The binder covered a largely nonpolar surface, formed by one face of a helix and the neighboring strands and loops, on BamC from Aidingimonas. This target, a subunit of the beta-barrel assembly machine, may be represented here by a single domain.

Target sequence: MKGRFLIPSMLLMLAVTGCTTTPLPEQPRAQVMAVDAGAALQEAALMFADKGYVVRYADADLGRIDAERIGRPAYRVRLEVVEQGDRVLVSFSGRRGSQPIDPVSFDPLLAELQARLGRSP

Starting nanobody (VHH): QVQLAETGGGLVQPGGARTLSCAASESGFLYIPMGWYRQAPGKPRELVAEINHRGKATYGDSLKGRFTISRDNAANTVNLQMNNLAPEDTALYYCNALALSRYSLGLYWGQGTQVTVSS

Co-folded model of the target and the binder:
């Protein structure tokens, strides 16, 4: 008399579904400025052009400029301006090739934009 | 409302030269860069040259030396002088410009003008 054991130890359906290789997220470098959003966008566009960036996208209503310094790898920067009452939040983020740019690397651009806008607290 | 009008395309023999011209329709803007891109069939669009409102030119890596960009700020016109053309220069050439006014910022493209270098 022979019992079948039907107990599947089916425990081992290791589906090694590949973990996503989601790219690391961009981290922004941001600062609040007491300026008009339009002025910030205009001066940022001029600053990017003066520094040899190619502007790939610009939308004043969204408060966004995407600019690229051509190279190997390409250096891609996004500027965003968000109104916050009587001030704006200005942020830079981007990628060098596929790698997110360290936010502190944007300090020179942020400082130059502040200087162009007449430096605000 | 900004429109960019390209002229100067057409058929050219190898070794020949051609000037492309692009004029922006609206006079109430500062055109921070004006420039040229090109796209050959089956290839991505690539920068040929751009020139900013202060006269600083930037060229695509493979095109420097044969092509010269210039602009007339009073006429809002950008020109691309192309010399010693070869079949690999065959492409649709697009004008573009970043236009700025007190109340507006936008990137605009022309419809393109075809340059075909016969083999």
């Amino acid at each position: 008399m022979k019992g079948r054991f039907l107990i599947p130890s089916m425990l081992l359906m290791l589906a090694v579904t590949g973990c996503t290789t989601t790219p690391l997220p961009e981290q922004p470098r941001a600062q609040v400025m007491a300026v008009d959003a339009g002025a910030a966008l205009q001066e940022a566009a001029l600053m990017f052009a003066d520094k040899g960036y190619v502007v790939r996208y610009a939308d004043a209503d969204l408060g966004r400029i995407d600019a690229e310094r051509i190279g190997r790898p390409a250096y891609r920067v996004r500027l965003e301006v968000v109104e916050q009452g009587d001030r704006v939040l200005v942020s830079f983020s981007g990628r060098r090739g596929s790698q997110p740019i360290d936010p502190v690397s944007f300090d020179p651009l942020l400082a130059e934009l502040q200087a162009r806008l007449g430096r605000s607290p | 409302q900004v429109q960019l009008a390209e002229t100067g395309g057409g058929l050219v023999q190898p070794g020949g030269a051609r000037t492309l011209s692009c004029a922006a329709s609206e006079s109430g803007f500062l055109y921070i860069p004006m420039g040229w891109y090109r796209q050959a069939p089956g290839k991505p669009r690539e920068l040929v040259a751009e020139i900013n409102h202060r006269g600083k030119a930037t060229y695509g890596d493979s095109l420097k030396g044969r092509f010269t960009i210039s602009r007339d700020n009073a006429a809002n016109t950008v020109n691309l002088q192309m010399n010693n053309l070869a079949p690999e220069d065959t492409a649709l050439y697009y004008c573009n410009a970043l236009a700025l006014s007190r109340y507006s910022l936008g990137l605009y493209w022309g419809q393109g003008t075809q340059v075909t270098v016969s083999s």

Residues are numbered sequentially along each chain, without an antibody numbering scheme. The target's helix presented Gln42, Ala45, Leu46, Ala49 and Asp50, and the adjacent strand ran from Val54 to Ala58. The nanobody's CDR1 and CDR2 loops reached the helix, CDR3 spanned helix and strands, and the framework met the target's Arg56 and Ile70.

All structures and binding outcomes were computed, not measured, and reflect how a structure prediction model rated each interface. Each variant was built on and compared with the template, the best design up to that point.

## Variant 1

H53M scored below the template. The binder's His53, in CDR2, had only grazed the target's Leu46 and Asp50, and with methionine the model could not place the nanobody reliably. A flexible thioether may suit this partly charged spot less well than a polar ring.

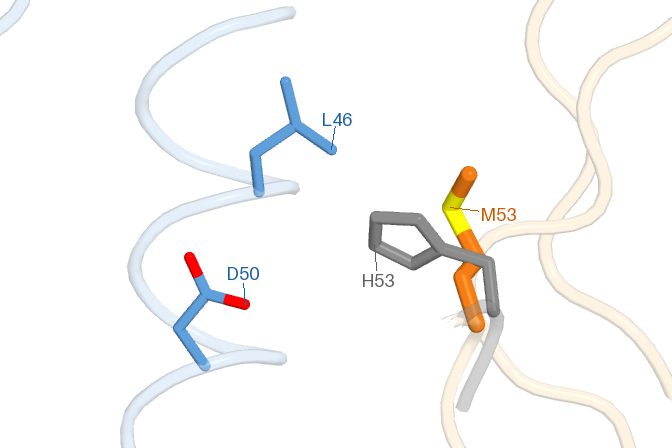
H53M is shown by the target's Leu46 and Asp50, with the variant laid onto the earlier design's pose, the old side chain gray, the new one orange and target residues blue. Only one of the repeated predictions is pictured each time, with dashes for its possible hydrogen bonds; the description keeps to bonds found in a majority of the models.

## Variant 2

R102N was predicted to be deleterious. Arg102 in CDR3 had formed a backbone hydrogen bond with the target's Gln42, and the variant had no dependable binding mode. Asparagine can offer the same backbone groups, so that contact did not explain the result.

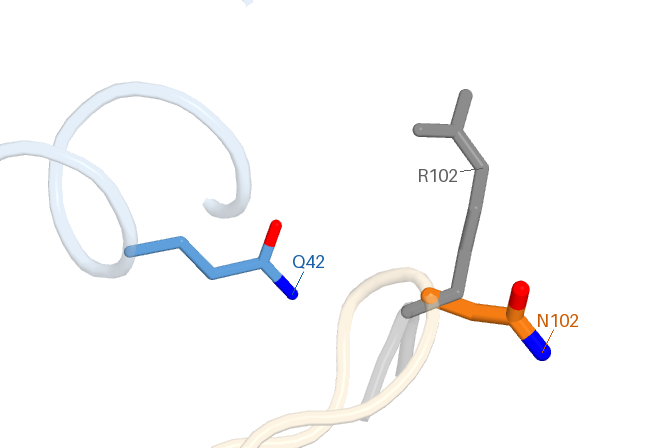
R102N is shown with the target's Gln42.

## Variant 3

G28S/L30K was less likely to bind, by the model. In CDR1, Gly28 had made no lasting contact and Leu30 had brushed the target's Leu46. The variant's placement was uncertain. Either a charge near that leucine or the loss of glycine's flexibility could have been responsible.

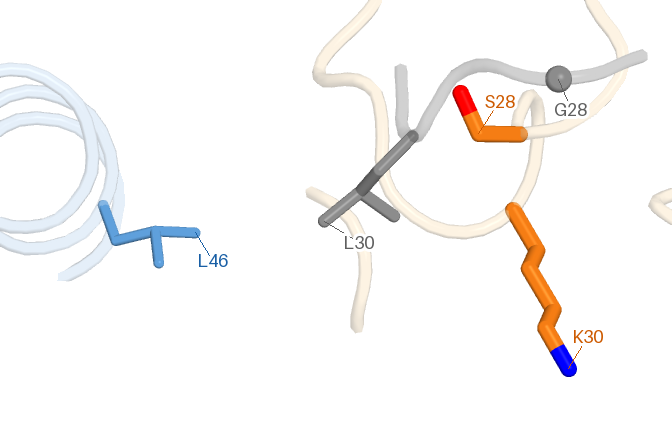
G28S/L30K, laid onto the earlier design's pose, is shown with the target's Leu46.

## Variant 4

P33Q/L98D was predicted to destabilize the complex. Pro33 in CDR1 had not consistently touched the target, whereas Leu98 in CDR3 had rested on the target's Val55. No reliable complex emerged. Burying aspartate against valine would be costly, although its effect was not separated from that of the glutamine.

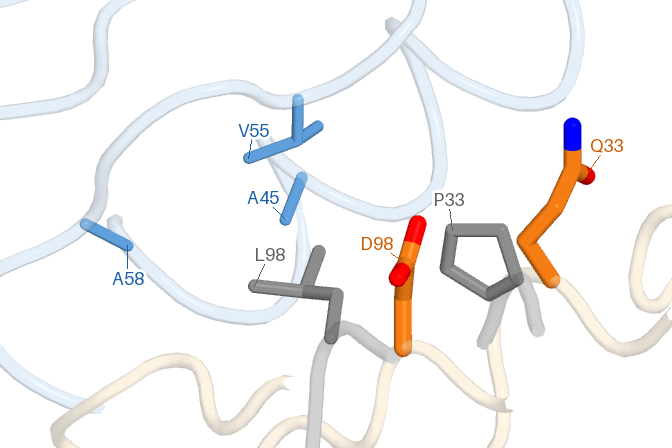
P33Q/L98D is shown with the target's Ala45, Val55 and Ala58.

## Variant 5

L98F/Y103L also scored below the template. Both changes lay in CDR3, where Leu98 had met the target's Val55 and Tyr103 had skimmed its Gln42. The model did not settle on a binding mode. Phenylalanine kept position 98 nonpolar but may have been too bulky, or the tyrosine may have supported the loop.

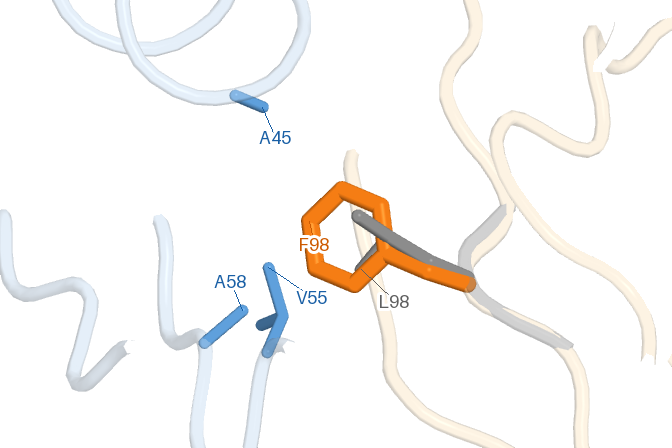
L98F is shown near the target's Ala45, Val55 and Ala58, with the variant laid onto the earlier design's pose.

## Variant 6

L30I/S101G was predicted to be neutral, and the template was retained. Gly101 in CDR3 kept the backbone hydrogen bond that serine had made with the target's Gln42, suggesting that the hydroxyl was dispensable. In CDR1, Ile30 lost leucine's faint contact with the target's Leu46, and Ile32 no longer lay against the target's Ala45.

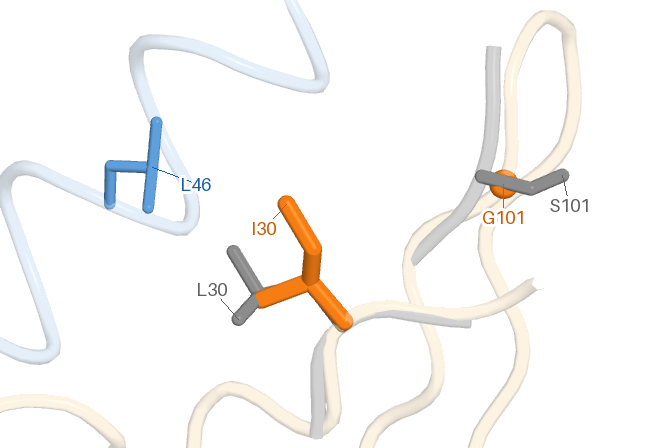
L30I/S101G is shown with the target's Leu46.

## Variant 7

I32N/S101A was expected to reduce affinity. The binder's Ile32 had covered Ala45 and Leu46 on the target's helix, and Ser101 had bonded to Gln42 through its backbone. The variant could not be positioned with confidence. Since glycine had been tolerated at 101, a polar amide on the nonpolar helix face seemed the likelier cause.

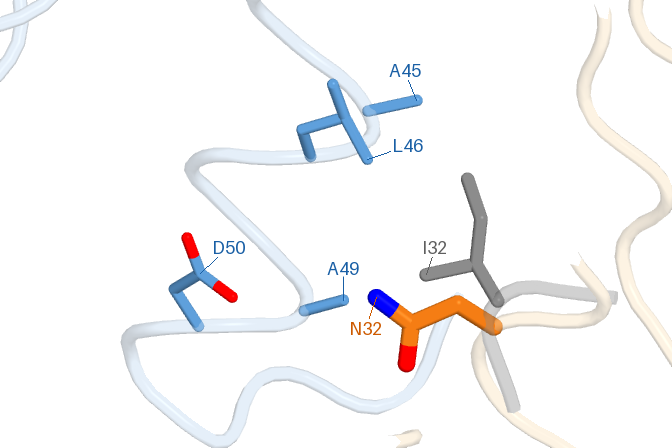
I32N is shown with the target's Ala45, Leu46, Ala49 and Asp50.

## Variant 8

L98S was predicted to be deleterious. The binder's leucine had lain against the target's Val55, and with serine no well-defined complex remained. This single change showed that position 98 mattered in the model, probably because a small polar residue cannot replace leucine's hydrophobic cover of the strand.

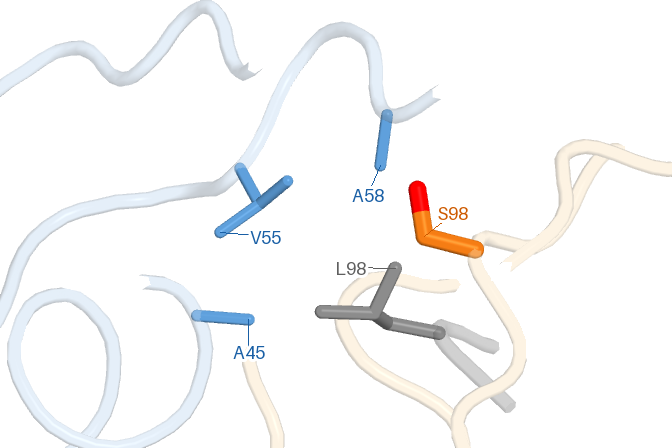
L98S is shown with the target's Ala45, Val55 and Ala58.

## Variant 9

The model rated E50T/G106N less likely to bind. Glu50 in CDR2 had leaned on the target's Val54, while Gly106 in CDR3 had lightly touched its Ala58. The variant's orientation was unresolved. Threonine may have been too short to reach the valine, or asparagine may have crowded the strand.

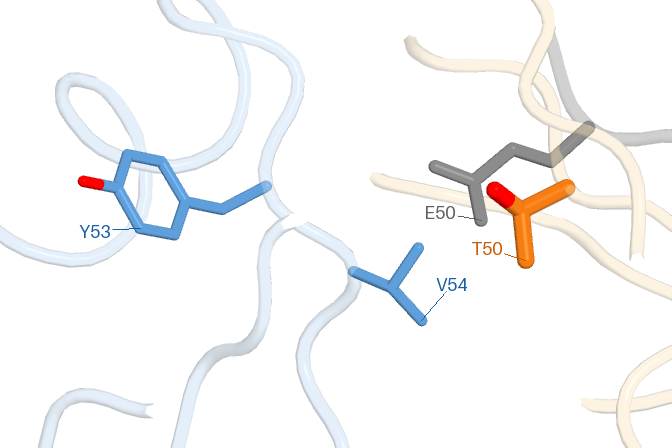
E50T is shown with the target's Tyr53 and Val54.

## Variant 10

L107H scored below the template. Leu107 in CDR3 had rested against Arg56 on the target's strand, and histidine left the docking uncertain. Leucine can lie along the aliphatic part of an arginine, a role that a more polar ring may fill poorly.

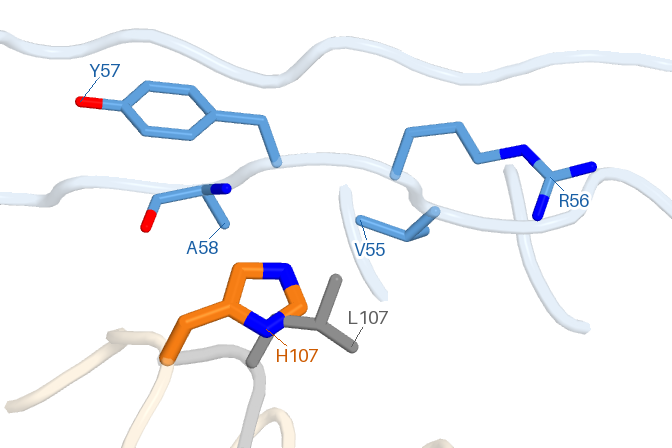
L107H is shown with the target's Val55, Arg56, Tyr57 and Ala58.

## Variant 11

L98T/L105S was predicted to destabilize the complex. In CDR3, Leu98 had contacted the target's Val55, and Leu105 had sat among its Ala45, Ala58 and Ile65. No trustworthy placement was found. Both changes put small hydroxyl-bearing residues on nonpolar surface, and either could have accounted for the decline.

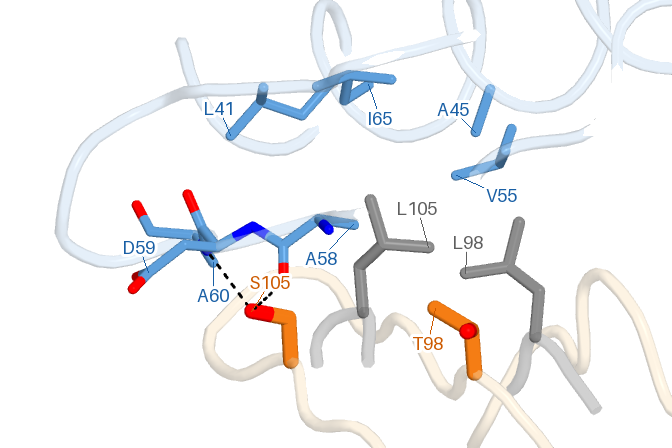
L98T/L105S is shown with the target's Leu41, Ala45, Val55, Ala58, Asp59, Ala60 and Ile65.

## Variant 12

L105Q was expected to reduce affinity. The binder's leucine had bridged the target's helix and strands at Ala45, Ala58 and Ile65, whereas the glutamine variant had no clear binding mode. Glutamine is similar in size, so this patch appeared to need nonpolar character as well as bulk.

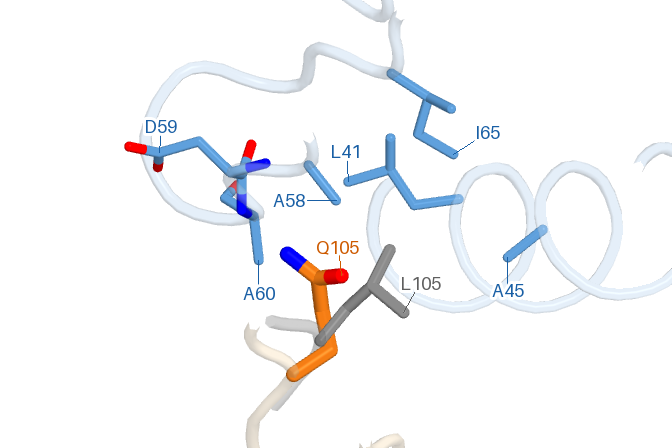
L105Q, laid onto the earlier design's pose, is shown with the target's Leu41, Ala45, Ala58, Asp59, Ala60 and Ile65.

## Variant 13

P33L scored far above the template and replaced it. Where proline in CDR1 had made no consistent contact, leucine reached the target's Ala49 and Val55, apparently filling space between helix and strand.

Elsewhere, the binder's Leu47 met the target's Val54, Lys56 met Gly52, and Ser104 gained a backbone hydrogen bond to Gln42. The hydrogen bond from framework Tyr37 to the target's Arg56 was lost.

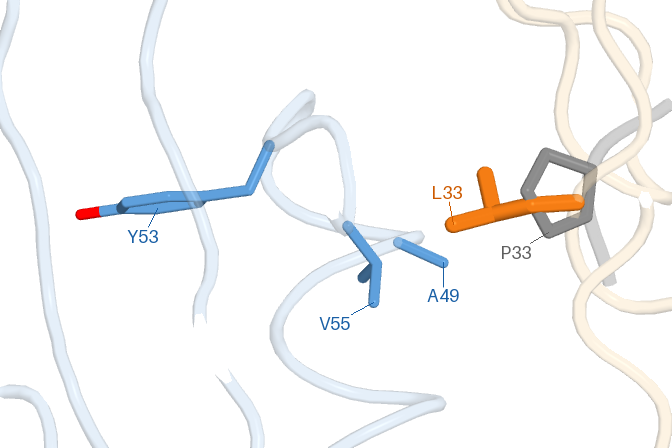
P33L is shown with the target's Ala49, Tyr53 and Val55.

## Variant 14

N52Q/L100F was predicted to be strongly deleterious. Asn52 in CDR2 had hydrogen-bonded to the backbone of the target's Ala49, and Leu100 in CDR3 had lain against its Gln42. The variant could not be docked reliably. Glutamine's extra methylene may have put the amide out of register, but the pair did not isolate either change.

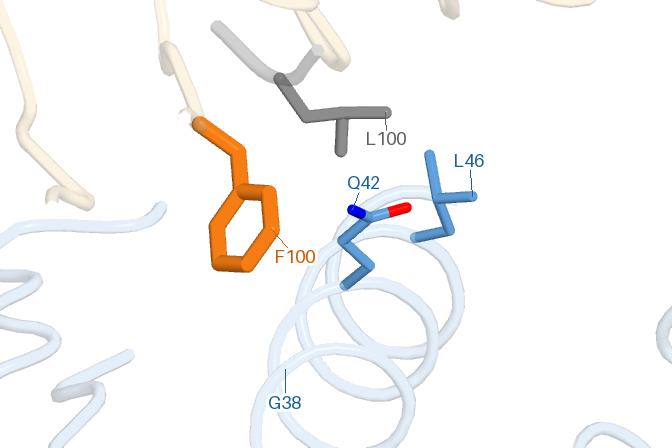
L100F is shown with the target's Gly38, Gln42 and Leu46.

## Variant 15

H53Y/T58I was expected to enhance affinity and became the template. Histidine had only grazed the target's Leu46 and Asp50, whereas tyrosine pressed against both and hydrogen-bonded to Asp50. A ring bearing a hydrogen-bond donor, which methionine had lacked, plausibly suited this mixed surface.

Also in CDR2, Thr58 had contacted the target's Val54 and Ile70, and isoleucine now lay on Gly52 and Val54. Either change could have driven the gain. The binder's Tyr37 regained its bond to Arg56, while the new contacts of its Lys56 and Ser104 disappeared.

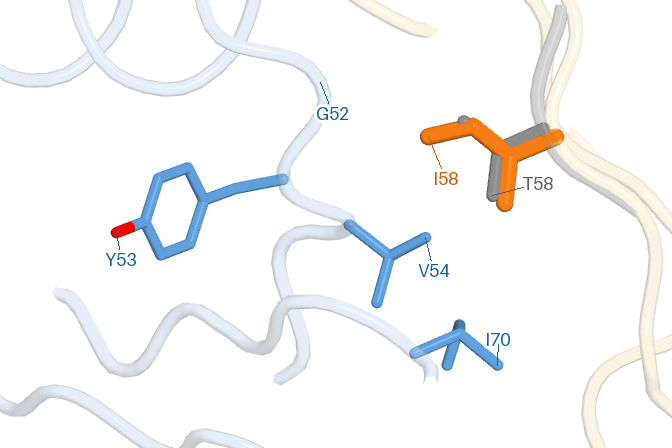
T58I is shown with the target's Gly52, Tyr53, Val54 and Ile70.

## Variant 16

R54K/L107V was much less likely to bind, by the model. Lys54 in CDR2 preserved arginine's salt bridge with the target's Asp50. Val107 touched the target's Tyr57, as leucine had in this template, and the binder's Leu105 gained contact with Ala58. These contacts did not explain the large drop, although both replacements were smaller and may have fitted less closely.

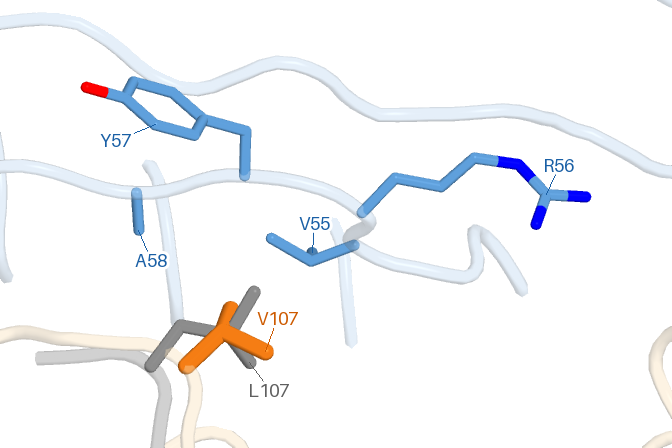
L107V is shown with the target's Val55, Arg56, Tyr57 and Ala58.

## Variant 17

E50F/L100F was predicted to stabilize the complex and was adopted as the template. The binder's Phe50 lay on the target's Val54, as glutamate had, but without bringing a charge to that nonpolar spot. Phe100 kept leucine's contacts with the target's Gln42 and Leu46.

The binder's Leu33 additionally reached Val54 and its Arg54 now lay against Asp50, while Tyr37 again lost its bond to Arg56. Neither change could be credited alone. However, L100F was evidently tolerated here, which pointed to N52Q or the different template as the problem in variant 14.

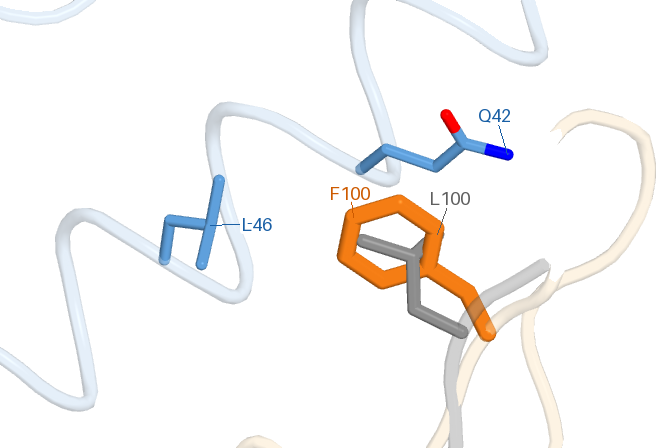
L100F is shown with the target's Gln42 and Leu46.

## Variant 18

I32P/L33Q scored about level with the template, which was kept. Pro32 retained isoleucine's contact with the target's Leu46 but not with Ala45. Gln33 gave up leucine's packing against Ala49 and Val55, still touched Val54, and hydrogen-bonded to the backbone of the target's Tyr53 and Val55. These bonds may have offset the lost packing, and suggested that aspartate had been the greater liability in P33Q/L98D.

Elsewhere, the binder's Tyr37 bonded to Arg56 again, Asn52 lay against Ala49, and Leu98 gained contact with Ala45 as Leu105 lost it.

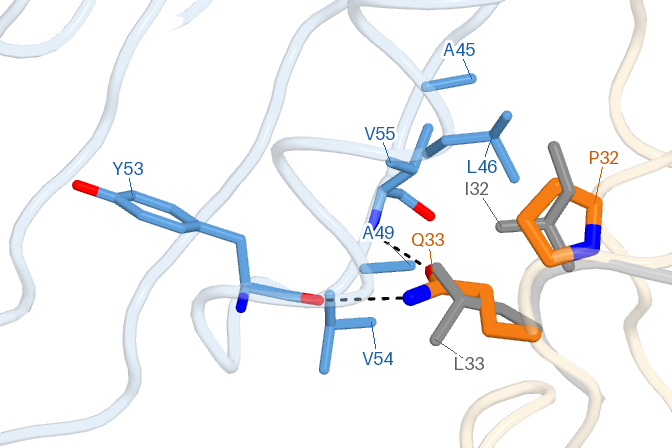
I32P/L33Q is shown with the target's Ala45, Leu46, Ala49, Tyr53, Val54 and Val55.

## The resulting design

The best design was variant 17, which carried P33L/E50F/H53Y/T58I/L100F. It scored far above the starting nanobody, and its interface was predicted with confidence.

Final sequence: QVQLAETGGGLVQPGGARTLSCAASESGFLYILMGWYRQAPGKPRELVAFINYRGKAIYGDSLKGRFTISRDNAANTVNLQMNNLAPEDTALYYCNALAFSRYSLGLYWGQGTQVTVSS

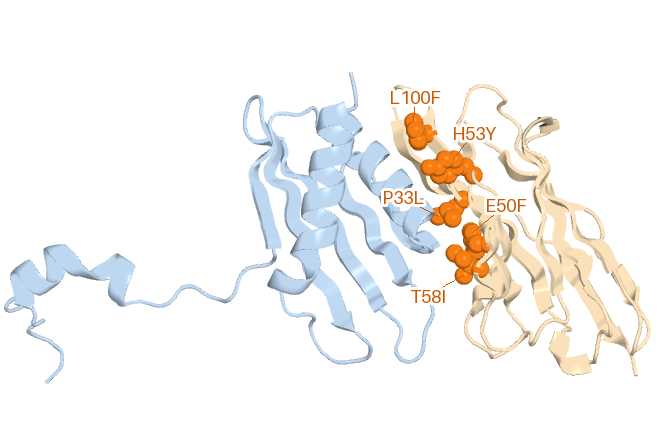
The whole final complex is shown with the target pale blue, the binder pale orange and the side chains that differ from the start as orange spheres.

## What the predictions favored

The predictions favored nonpolar cover of the target's helix and adjoining strand. The clearest gain came from leucine at binder position 33, between the target's Ala49 and Val55, although glutamine bonded to the target's backbone was comparable alongside Pro32. Single changes also supported leucine at 98 against Val55, at 105 against Leu41, Ala45 and Ile65, and at 107 along the strand. Paired changes favored Phe50 and Ile58 over the target's Val54, with isoleucine or proline at 32 and leucine or phenylalanine at 100 beside its Leu46.

Polar groups were favored where they had a partner. The binder's Tyr53 and Arg54 engaged the target's Asp50, Asn52 bonded to the backbone of Ala49, and the backbone at 101 bonded to Gln42. Framework Asp61 formed a salt bridge with the target's Arg72, although that position was never varied.

The predictions argued against polar replacements for the binder's Leu98, Leu105 and Leu107, against methionine at 53, and against asparagine at 102. Seemingly conservative changes at 52, 54 and 107 also warranted caution, since each appeared in a pair that scored far below its template.